# Mutating a minibinder against a GyrI-like domain

The target is a GyrI-like small molecule binding domain-containing protein from Paenibacillus.

Target sequence: MRIITSKRMQYNFRLMPFEMIWQDQLPDGIWKRVVMVQVPEQIDQLLVDEAIRNVRIKNKGVEFLAPSFRRISQRLCAHTLHLGHYDEIANTEDHIIKTVSSQGFRSRGKTREIYMNPPTWNPVEKWQTIVRIPIEKI

Starting binder: QRKYAYFVFEVDDKGAAKVKKKFVKQLVLALRSLKKMVNGDDDDDEEFEFLKTILKEVLKKRRKQ

Backbone model:
């Protein structure tokens, strides 16, 4: 007789849009980035560890990304939809910062980029990225 | 305070473009493994194909100016 965890069998996990943060610029000018995908709230560290273990077993001898699991608090944010090439996101970020500044807020963390549609099937002027900046009242 | 759960990858993109391709492949494999464990299957290749194309284009981006 096999015991199967009913919660695993009952949950419908769908992929959420990718999110990215430019975390730190290294001295050599190269950026470290964090790529994140929101997962269902029932996911815990044990499931993530098992998933990673399964990939390592199947990919023995190959250097593997060391993904992690985090729970991140919801924060007050300002955001807008960026239309166009990713290289122009910095302009949208500046616009958000100036707008919230005029309203008595300031940025309080790293900007998040959330990618809403694939570039392969869309012309660049239709690329959609949510730009989200944590803010706080001055 | 409400917290949201995230699967997180730190990208070390020092070096050649081949390192980035390896990151995309391994990120997809890890996320697919997690999804399969939760759902019991992973037959939605279109979903992961969209993920791959977005990630490849995003990782080409270098510096904010």

Every structure and outcome here is a computed prediction, untested by experiment.

## Step 1: Met37 to Leu

Met37, in the binder's first helix, rests against the target's Leu47, Glu50 and Ala51. The mutation is predicted to be tolerated, and the starting design remains the baseline. Leucine reaches the same residues, so either hydrophobic side chain seems able to cover this patch.

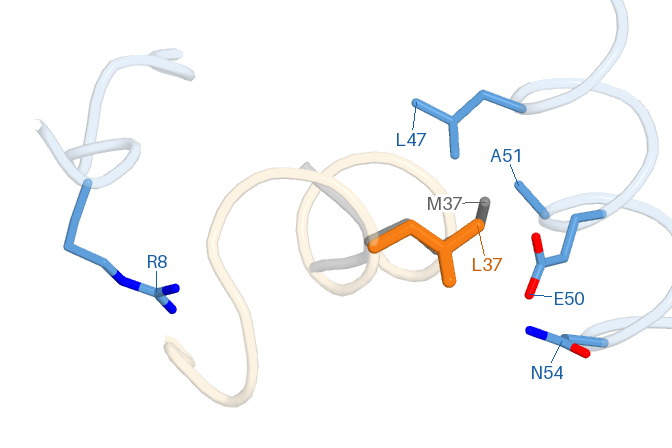
Met37 to Leu near the target's Leu47, Glu50 and Ala51, with the old side chain in gray, the new one in orange and target residues in blue. Dashes in these pictures mark polar contacts in a single prediction; some don't hold up in repeat predictions, and the text doesn't count them.

## Step 2: Arg2 to Asn

Arg2, at the start of the binder's strand, makes a backbone hydrogen bond with the target's Gln74. The modelled interaction hardly changes, so the baseline stays. Asparagine keeps the bond, which needs no particular side chain.

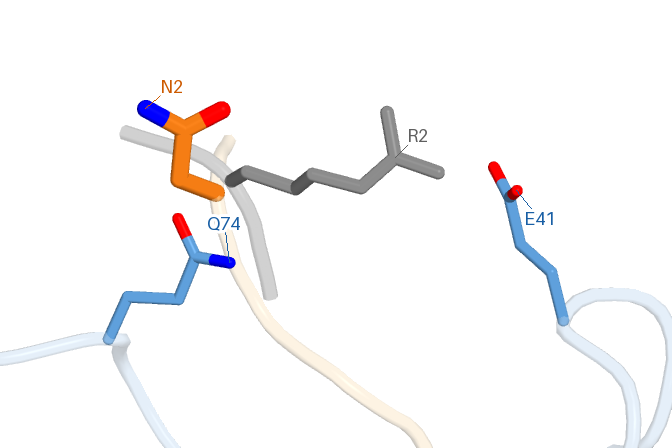
Arg2 to Asn, with the target's Glu41 and Gln74.

## Step 3: Phe9 to Val

Further along the strand, Phe9 pairs its backbone with the target's Val35 and touches Pro67. Predicted binding is about the same, and the mutation is not kept. Valine preserves both contacts and also meets the target's Leu65, suggesting that the aromatic ring is dispensable here.

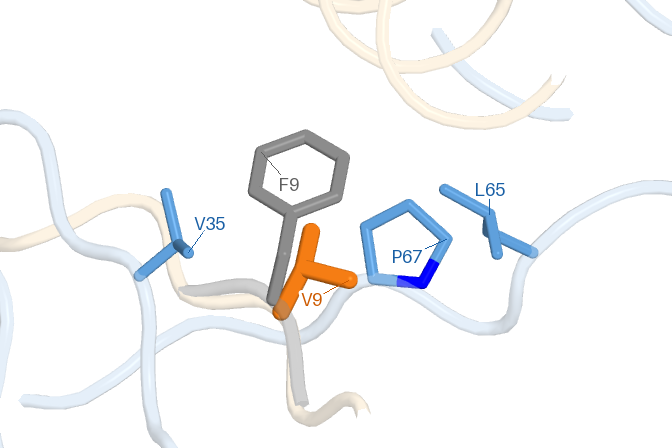
Phe9 to Val, with the target's Val35, Leu65 and Pro67.

## Step 4: Thr53 to Ser

Thr53, in the binder's second helix, lies against the target's Thr120. Serine is predicted to be tolerated, leaving the baseline unchanged. It hydrogen bonds to the side chain and backbone of Thr120, apparently an even trade for the lost packing.

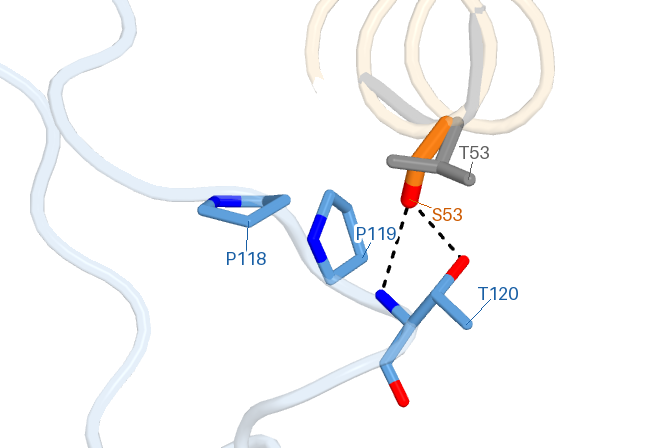
Thr53 to Ser, with the target's Pro118, Pro119 and Thr120.

## Step 5: Arg2 to Asn, Tyr6 to Ala, Gln26 to Lys

Arg2 has its backbone bond to the target's Gln74. Tyr6, on the strand, touches the target's Glu19, Met36, Val37, Gln38 and Ile72, hydrogen bonds to Arg112 and pairs with Arg70. Gln26, in the first helix, touches the target's Phe64 and bonds to the backbone of Glu63 and Leu65.

This design is predicted to bind better and becomes the baseline, with all three mutations carried forward.

Ala6 keeps the pairing with Arg70 and the contact with Ile72, while the binder's Tyr4 takes over the bond to Arg112, perhaps making up for the missing ring. Lys26 lies along the target's Val55, Val62 and Phe64 and hydrogen bonds to Asn59. Asn2 was neutral alone, so the gain probably involves the other mutations, whose effects cannot be separated.

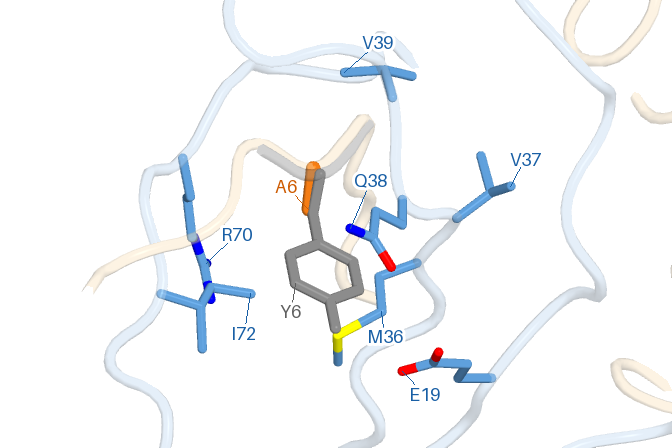
Tyr6 to Ala, with the target's Glu19, Met36, Val37, Gln38, Arg70 and Ile72.

## Step 6: Val8 to Glu, Val11 to Asp, Phe23 to Leu

Val8 pairs with the target's Ser68 and touches Arg70. Val11, just past the strand, pairs with the target's Arg33, and Phe23, in the first helix, leans on target residues Val62 to Phe64.

The modelled interaction gets weaker, and the mutations are dropped. The binder settles differently, with Glu8 and Asp11 forming salt bridges to the target's Arg70 and Arg33, while Leu23 only grazes Leu65. Lost aromatic packing may outweigh the new charge pairs, but this step cannot single out a cause.

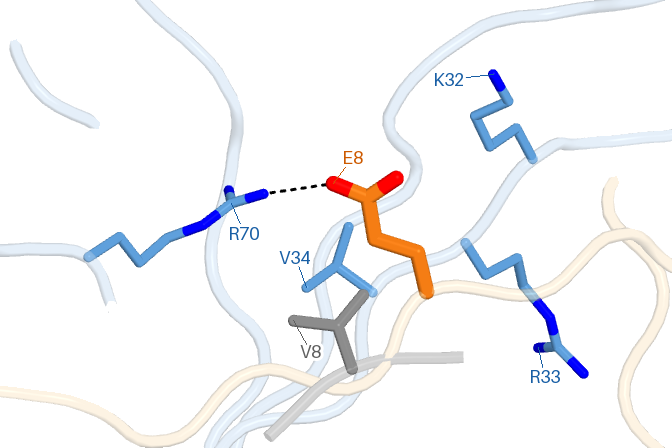
Val8 to Glu, with the target's Lys32, Arg33, Val34 and Arg70, and the old binder overlaid on the new pose.

## Step 7: Ala6 to Leu, Val58 to Ile, Arg62 to Tyr

Ala6 pairs with the target's Arg70 and touches Ile72. Val58, in the second helix, touches the target's Met20 and Tyr115 and bonds through its backbone to Arg33. Arg62, in the binder's tail, sits near that same positive Arg33.

Together these mutations are predicted to be damaging, so the baseline stands. The strand slides along the target, pairing Leu6 with Ser68. Ile58 adds a contact with the target's Tyr86 but loses the Arg33 bond, and Tyr62 makes only glancing contact. Removing a likely charge repulsion does not seem enough to offset the other changes.

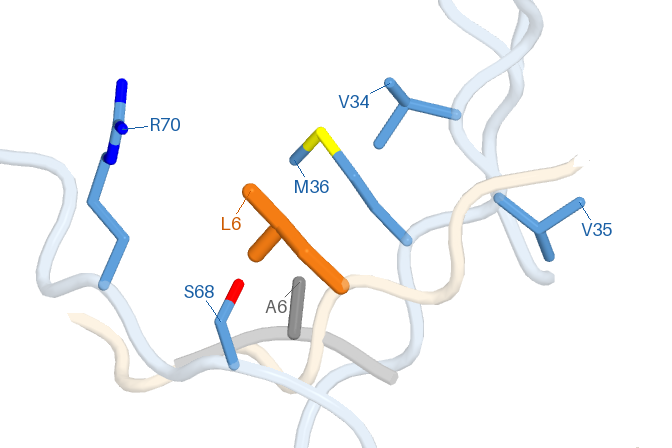
Ala6 to Leu, with the target's Val34, Met36, Ser68 and Arg70, and the old binder overlaid on the new pose.

## Step 8: Gln1 to Met

Gln1, the binder's first residue, has no consistent contact with the target in the baseline. With methionine, the design is predicted to bind far worse and is set aside. Met1 lies against the target's Arg71, Ile72 and Ser73, and the strand slides so that Asn2 replaces Tyr4 as the partner of Ile72. These contacts do not explain so large a loss.

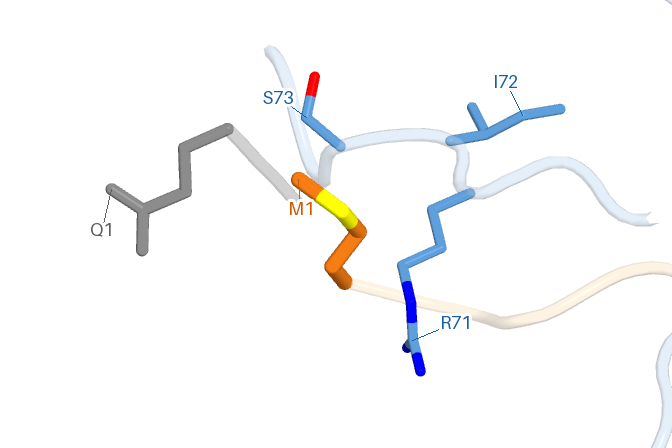
Gln1 to Met, with the target's Arg71, Ile72 and Ser73, and the old binder overlaid on the new pose.

## Step 9: Leu29 to Tyr

Leu29, in the first helix, touches the target's Val55. Predicted binding holds about level, and the baseline keeps leucine. Tyrosine meets the same valine, so there appears to be room for a ring but little to gain from it.

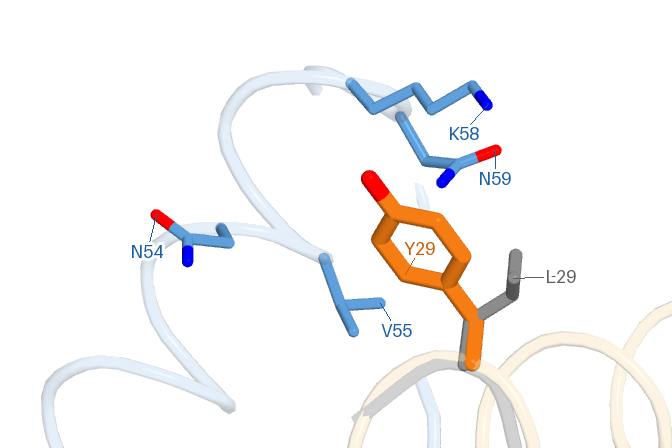
Leu29 to Tyr, with the target's Asn54, Val55, Lys58 and Asn59.

## Step 10: Val11 to Asp

Val11 touches the target's Arg33 and pairs with its backbone. The mutation is predicted to be advantageous, and it joins the baseline.

Asp11 forms a salt bridge with Arg33 and pairs with the target's Trp31. The strand moves by two residues, so Tyr4 now pairs with the target's Arg70 and Lys3 with Val39. A similar slide accompanied the losses in steps 6 to 8, which makes the charge pair a likelier reason than the movement alone. The result also points to Glu8, Leu23 or both as the trouble in step 6.

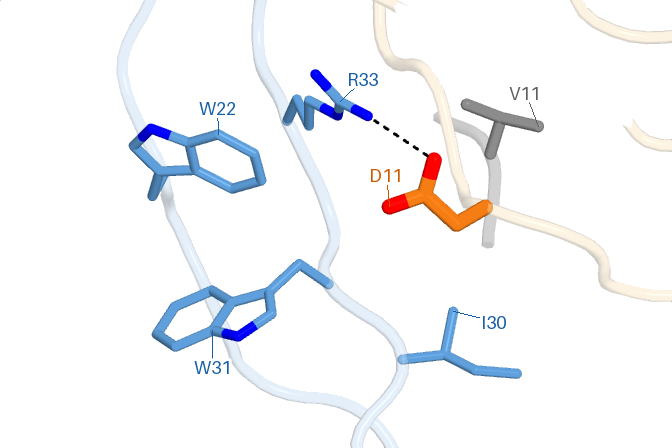
Val11 to Asp, with the target's Trp22, Ile30, Trp31 and Arg33, and the old binder overlaid on the new pose.

## Step 11: Val8 to Glu, Phe23 to Leu, Lys61 to Tyr

Val8 now touches the target's Lys32, and Phe23 its Val35 and Leu65. Lys61, in the binder's tail, lies against the target's Trp22 and Tyr86 and forms a salt bridge with Glu113.

The design is predicted to bind worse and is not kept. Glu8 makes salt bridges with the target's Lys32 and Arg70, but Leu23 again scarcely reaches Leu65. Tyr61 retains the aromatic neighbors and exchanges the salt bridge for a hydrogen bond. The result adds to the suspicion against Glu8 and Leu23, though Tyr61 may contribute.

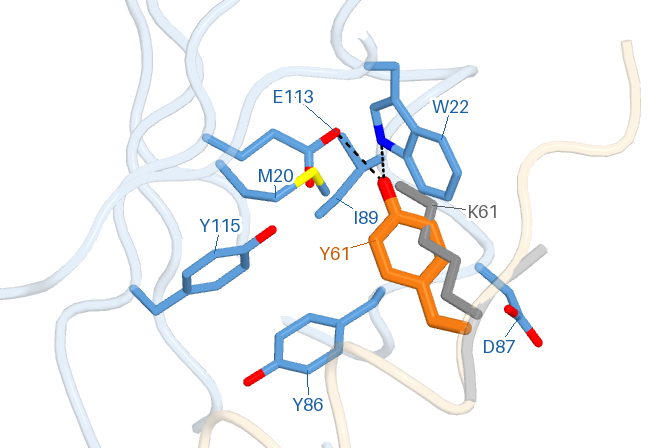
Lys61 to Tyr, with the target's Trp22, Tyr86, Ile89 and Glu113.

## Step 12: Lys26 to Leu, Phe50 to Trp, Thr53 to Tyr

In this baseline, Lys26 forms a salt bridge with the target's Glu63 and touches Leu65. On the second helix, Phe50 meets the target's Pro118 and Trp121, and Thr53 its Pro119 and Thr120.

The modelled interaction weakens, so the baseline holds. Leu26 touches the target's Asn59 and Val62 but cannot form a salt bridge. Trp50 keeps only Trp121, and Tyr53 finds no lasting partner. The bulkier rings may fit this proline-rich stretch poorly, or the lost charge may matter more.

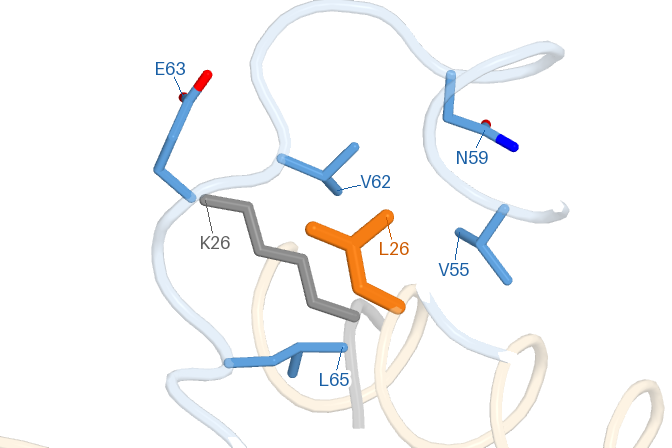
Lys26 to Leu, with the target's Asn59, Val62, Glu63 and Leu65.

## Step 13: Phe9 to Trp, Lys26 to Arg, Phe50 to Leu

Phe9 now pairs with the target's Arg33, Lys26 holds Glu63, and Phe50 touches Pro118 and Trp121. The combination is predicted to be damaging and is discarded.

Arg26 keeps the salt bridge and Leu50 keeps both neighbors. Trp9, however, sits against the target's Val37, Leu65 and Pro67, with the strand back in its earlier alignment. The large ring may favor that arrangement, although its effect is not isolated.

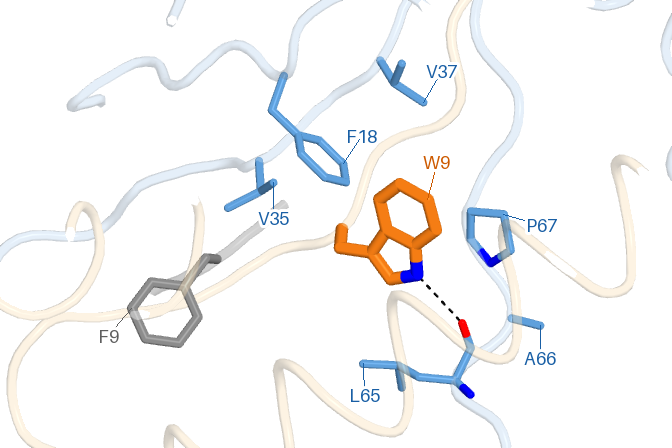
Phe9 to Trp, with the target's Val35, Val37, Leu65 and Pro67, and the old binder overlaid on the new pose.

## Step 14: Lys3 to Gly

Lys3 pairs with the target's Val39, touches Phe69 and Arg71 despite the latter's like charge, and hydrogen bonds to the backbone of Glu41 and Ile43. The modelled interaction gets much weaker, and lysine stays.

Gly3 only brushes target residues Ile72 to Gln74 as the strand slips back. Glycine has no side chain to anchor it and tends to destabilize strands, and both effects plausibly contribute.

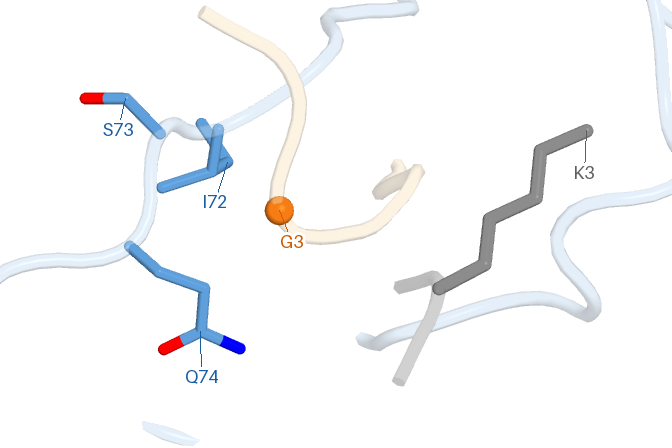
Lys3 to Gly, with the target's Ile72, Ser73 and Gln74, and the old binder overlaid on the new pose.

## Step 15: Ala5 to Gly, Met37 to Phe, Ile54 to Ala

Ala5 pairs with the target's Val37 and touches Val39 and Pro67. Met37 covers the target's Leu47, Glu50 and Ala51, while Ile54, in the second helix, nestles among its Phe18, Tyr115 and Asn117 to Pro119.

This variant is predicted to bind worse, so the baseline is unchanged. The strand slips back again, pairing Gly5 with Val39. Phe37 trades Leu47 for the target's Asn54, and Ala54 reaches only Phe18. A looser strand and an underfilled hydrophobic patch are both plausible causes.

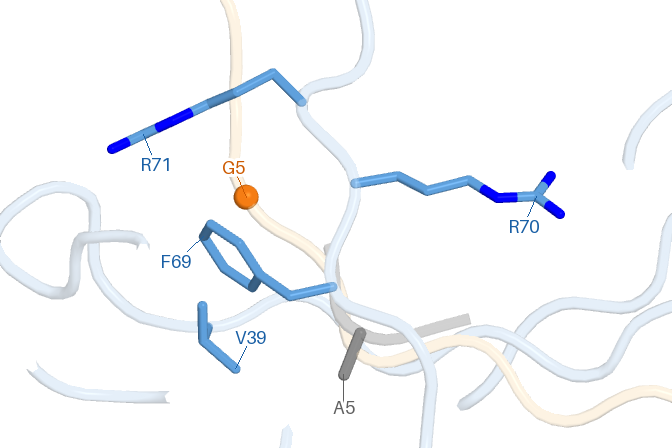
Ala5 to Gly, with the target's Val39, Phe69, Arg70 and Arg71, and the old binder overlaid on the new pose.

## Step 16: Lys26 to Asn, Ala30 to Thr, Val58 to Leu

Lys26 has its salt bridge to the target's Glu63, and nearby Ala30 touches the target's Phe64. Val58 fits against the target's Met20, Tyr86 and Tyr115.

Predicted binding gets worse, and none of the mutations is kept. Asn26 bonds to the backbone of Glu63 without a charge pair, Thr30 makes only faint contacts, and Leu58 loses Tyr86. Each gives something up, so the cost may be shared.

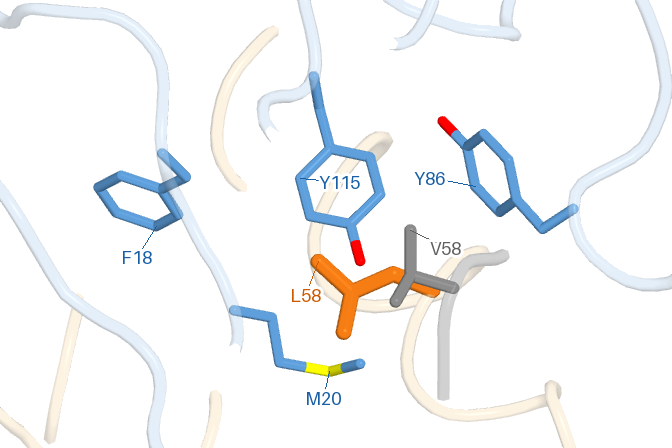
Val58 to Leu, with the target's Phe18, Met20, Tyr86 and Tyr115.

## Step 17: Ala5 to Leu, Ala6 to Ser, Lys61 to His

Ala5 and Ala6 pair with the target's Val37 and Ser68, and Lys61 forms its salt bridge with Glu113. The mutations are predicted to be tolerated, and the baseline stays.

Both backbone pairings survive, and Leu5 reaches the target's Val48 and Phe69. His61 remains against the target's Trp22 and Tyr86, giving up the salt bridge but hydrogen bonding to Asp87. Gains and losses may roughly cancel.

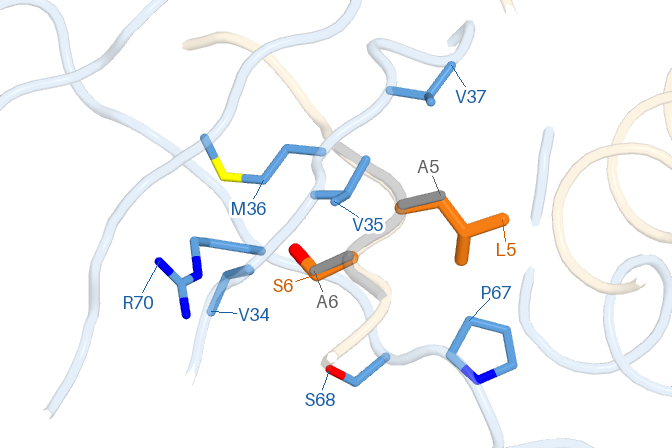
Ala5 to Leu and Ala6 to Ser, with the target's Val37, Pro67, Ser68 and Arg70.

## What this target wants

The best design is the baseline from step 10, carrying Arg2 to Asn, Tyr6 to Ala, Val11 to Asp and Gln26 to Lys. It is predicted to bind far better than the starting binder, with a confidently modelled interface.

Final binder: QNKYAAFVFEDDDKGAAKVKKKFVKKLVLALRSLKKMVNGDDDDDEEFEFLKTILKEVLKKRRKQ

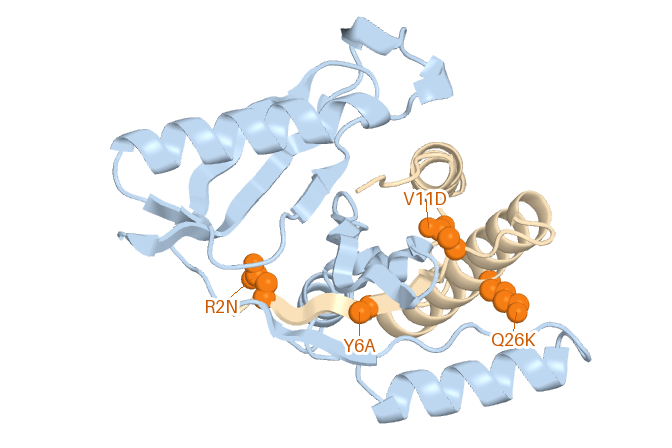
The final complex, with the target in pale blue, the binder in pale orange and the mutated side chains as orange spheres.

The predictions favor a binder strand that pairs with target strands on both sides, Trp31 to Val39 and Ser68 to Ile72. The clearest preferences, from single mutations, are for lysine over glycine at binder position 3, glutamine over methionine at 1, and aspartate at 11, facing the target's Arg33. Tyr4 reaches the target's Glu19 and Arg112, while position 6 can be small.

On the binder's helices, the evidence is less direct. The favored design has an aromatic ring at 23, a positive charge at 26 beside the target's Glu63, and hydrophobic Leu34, Met37 and Val38 around the target's Ile43 and Leu47. Its Ile54 and Val58 cover the target's Phe18, Met20 and Tyr115, and position 61 suits a side chain that can rest on the target's Trp22 and Tyr86 while making a polar bond.

The predictions argue against glycine in the strand and, more tentatively, against combining Glu8 with Leu23, shrinking Ile54, or placing bulkier rings at 50 and 53. New salt bridges alone do not guarantee a better predicted interaction.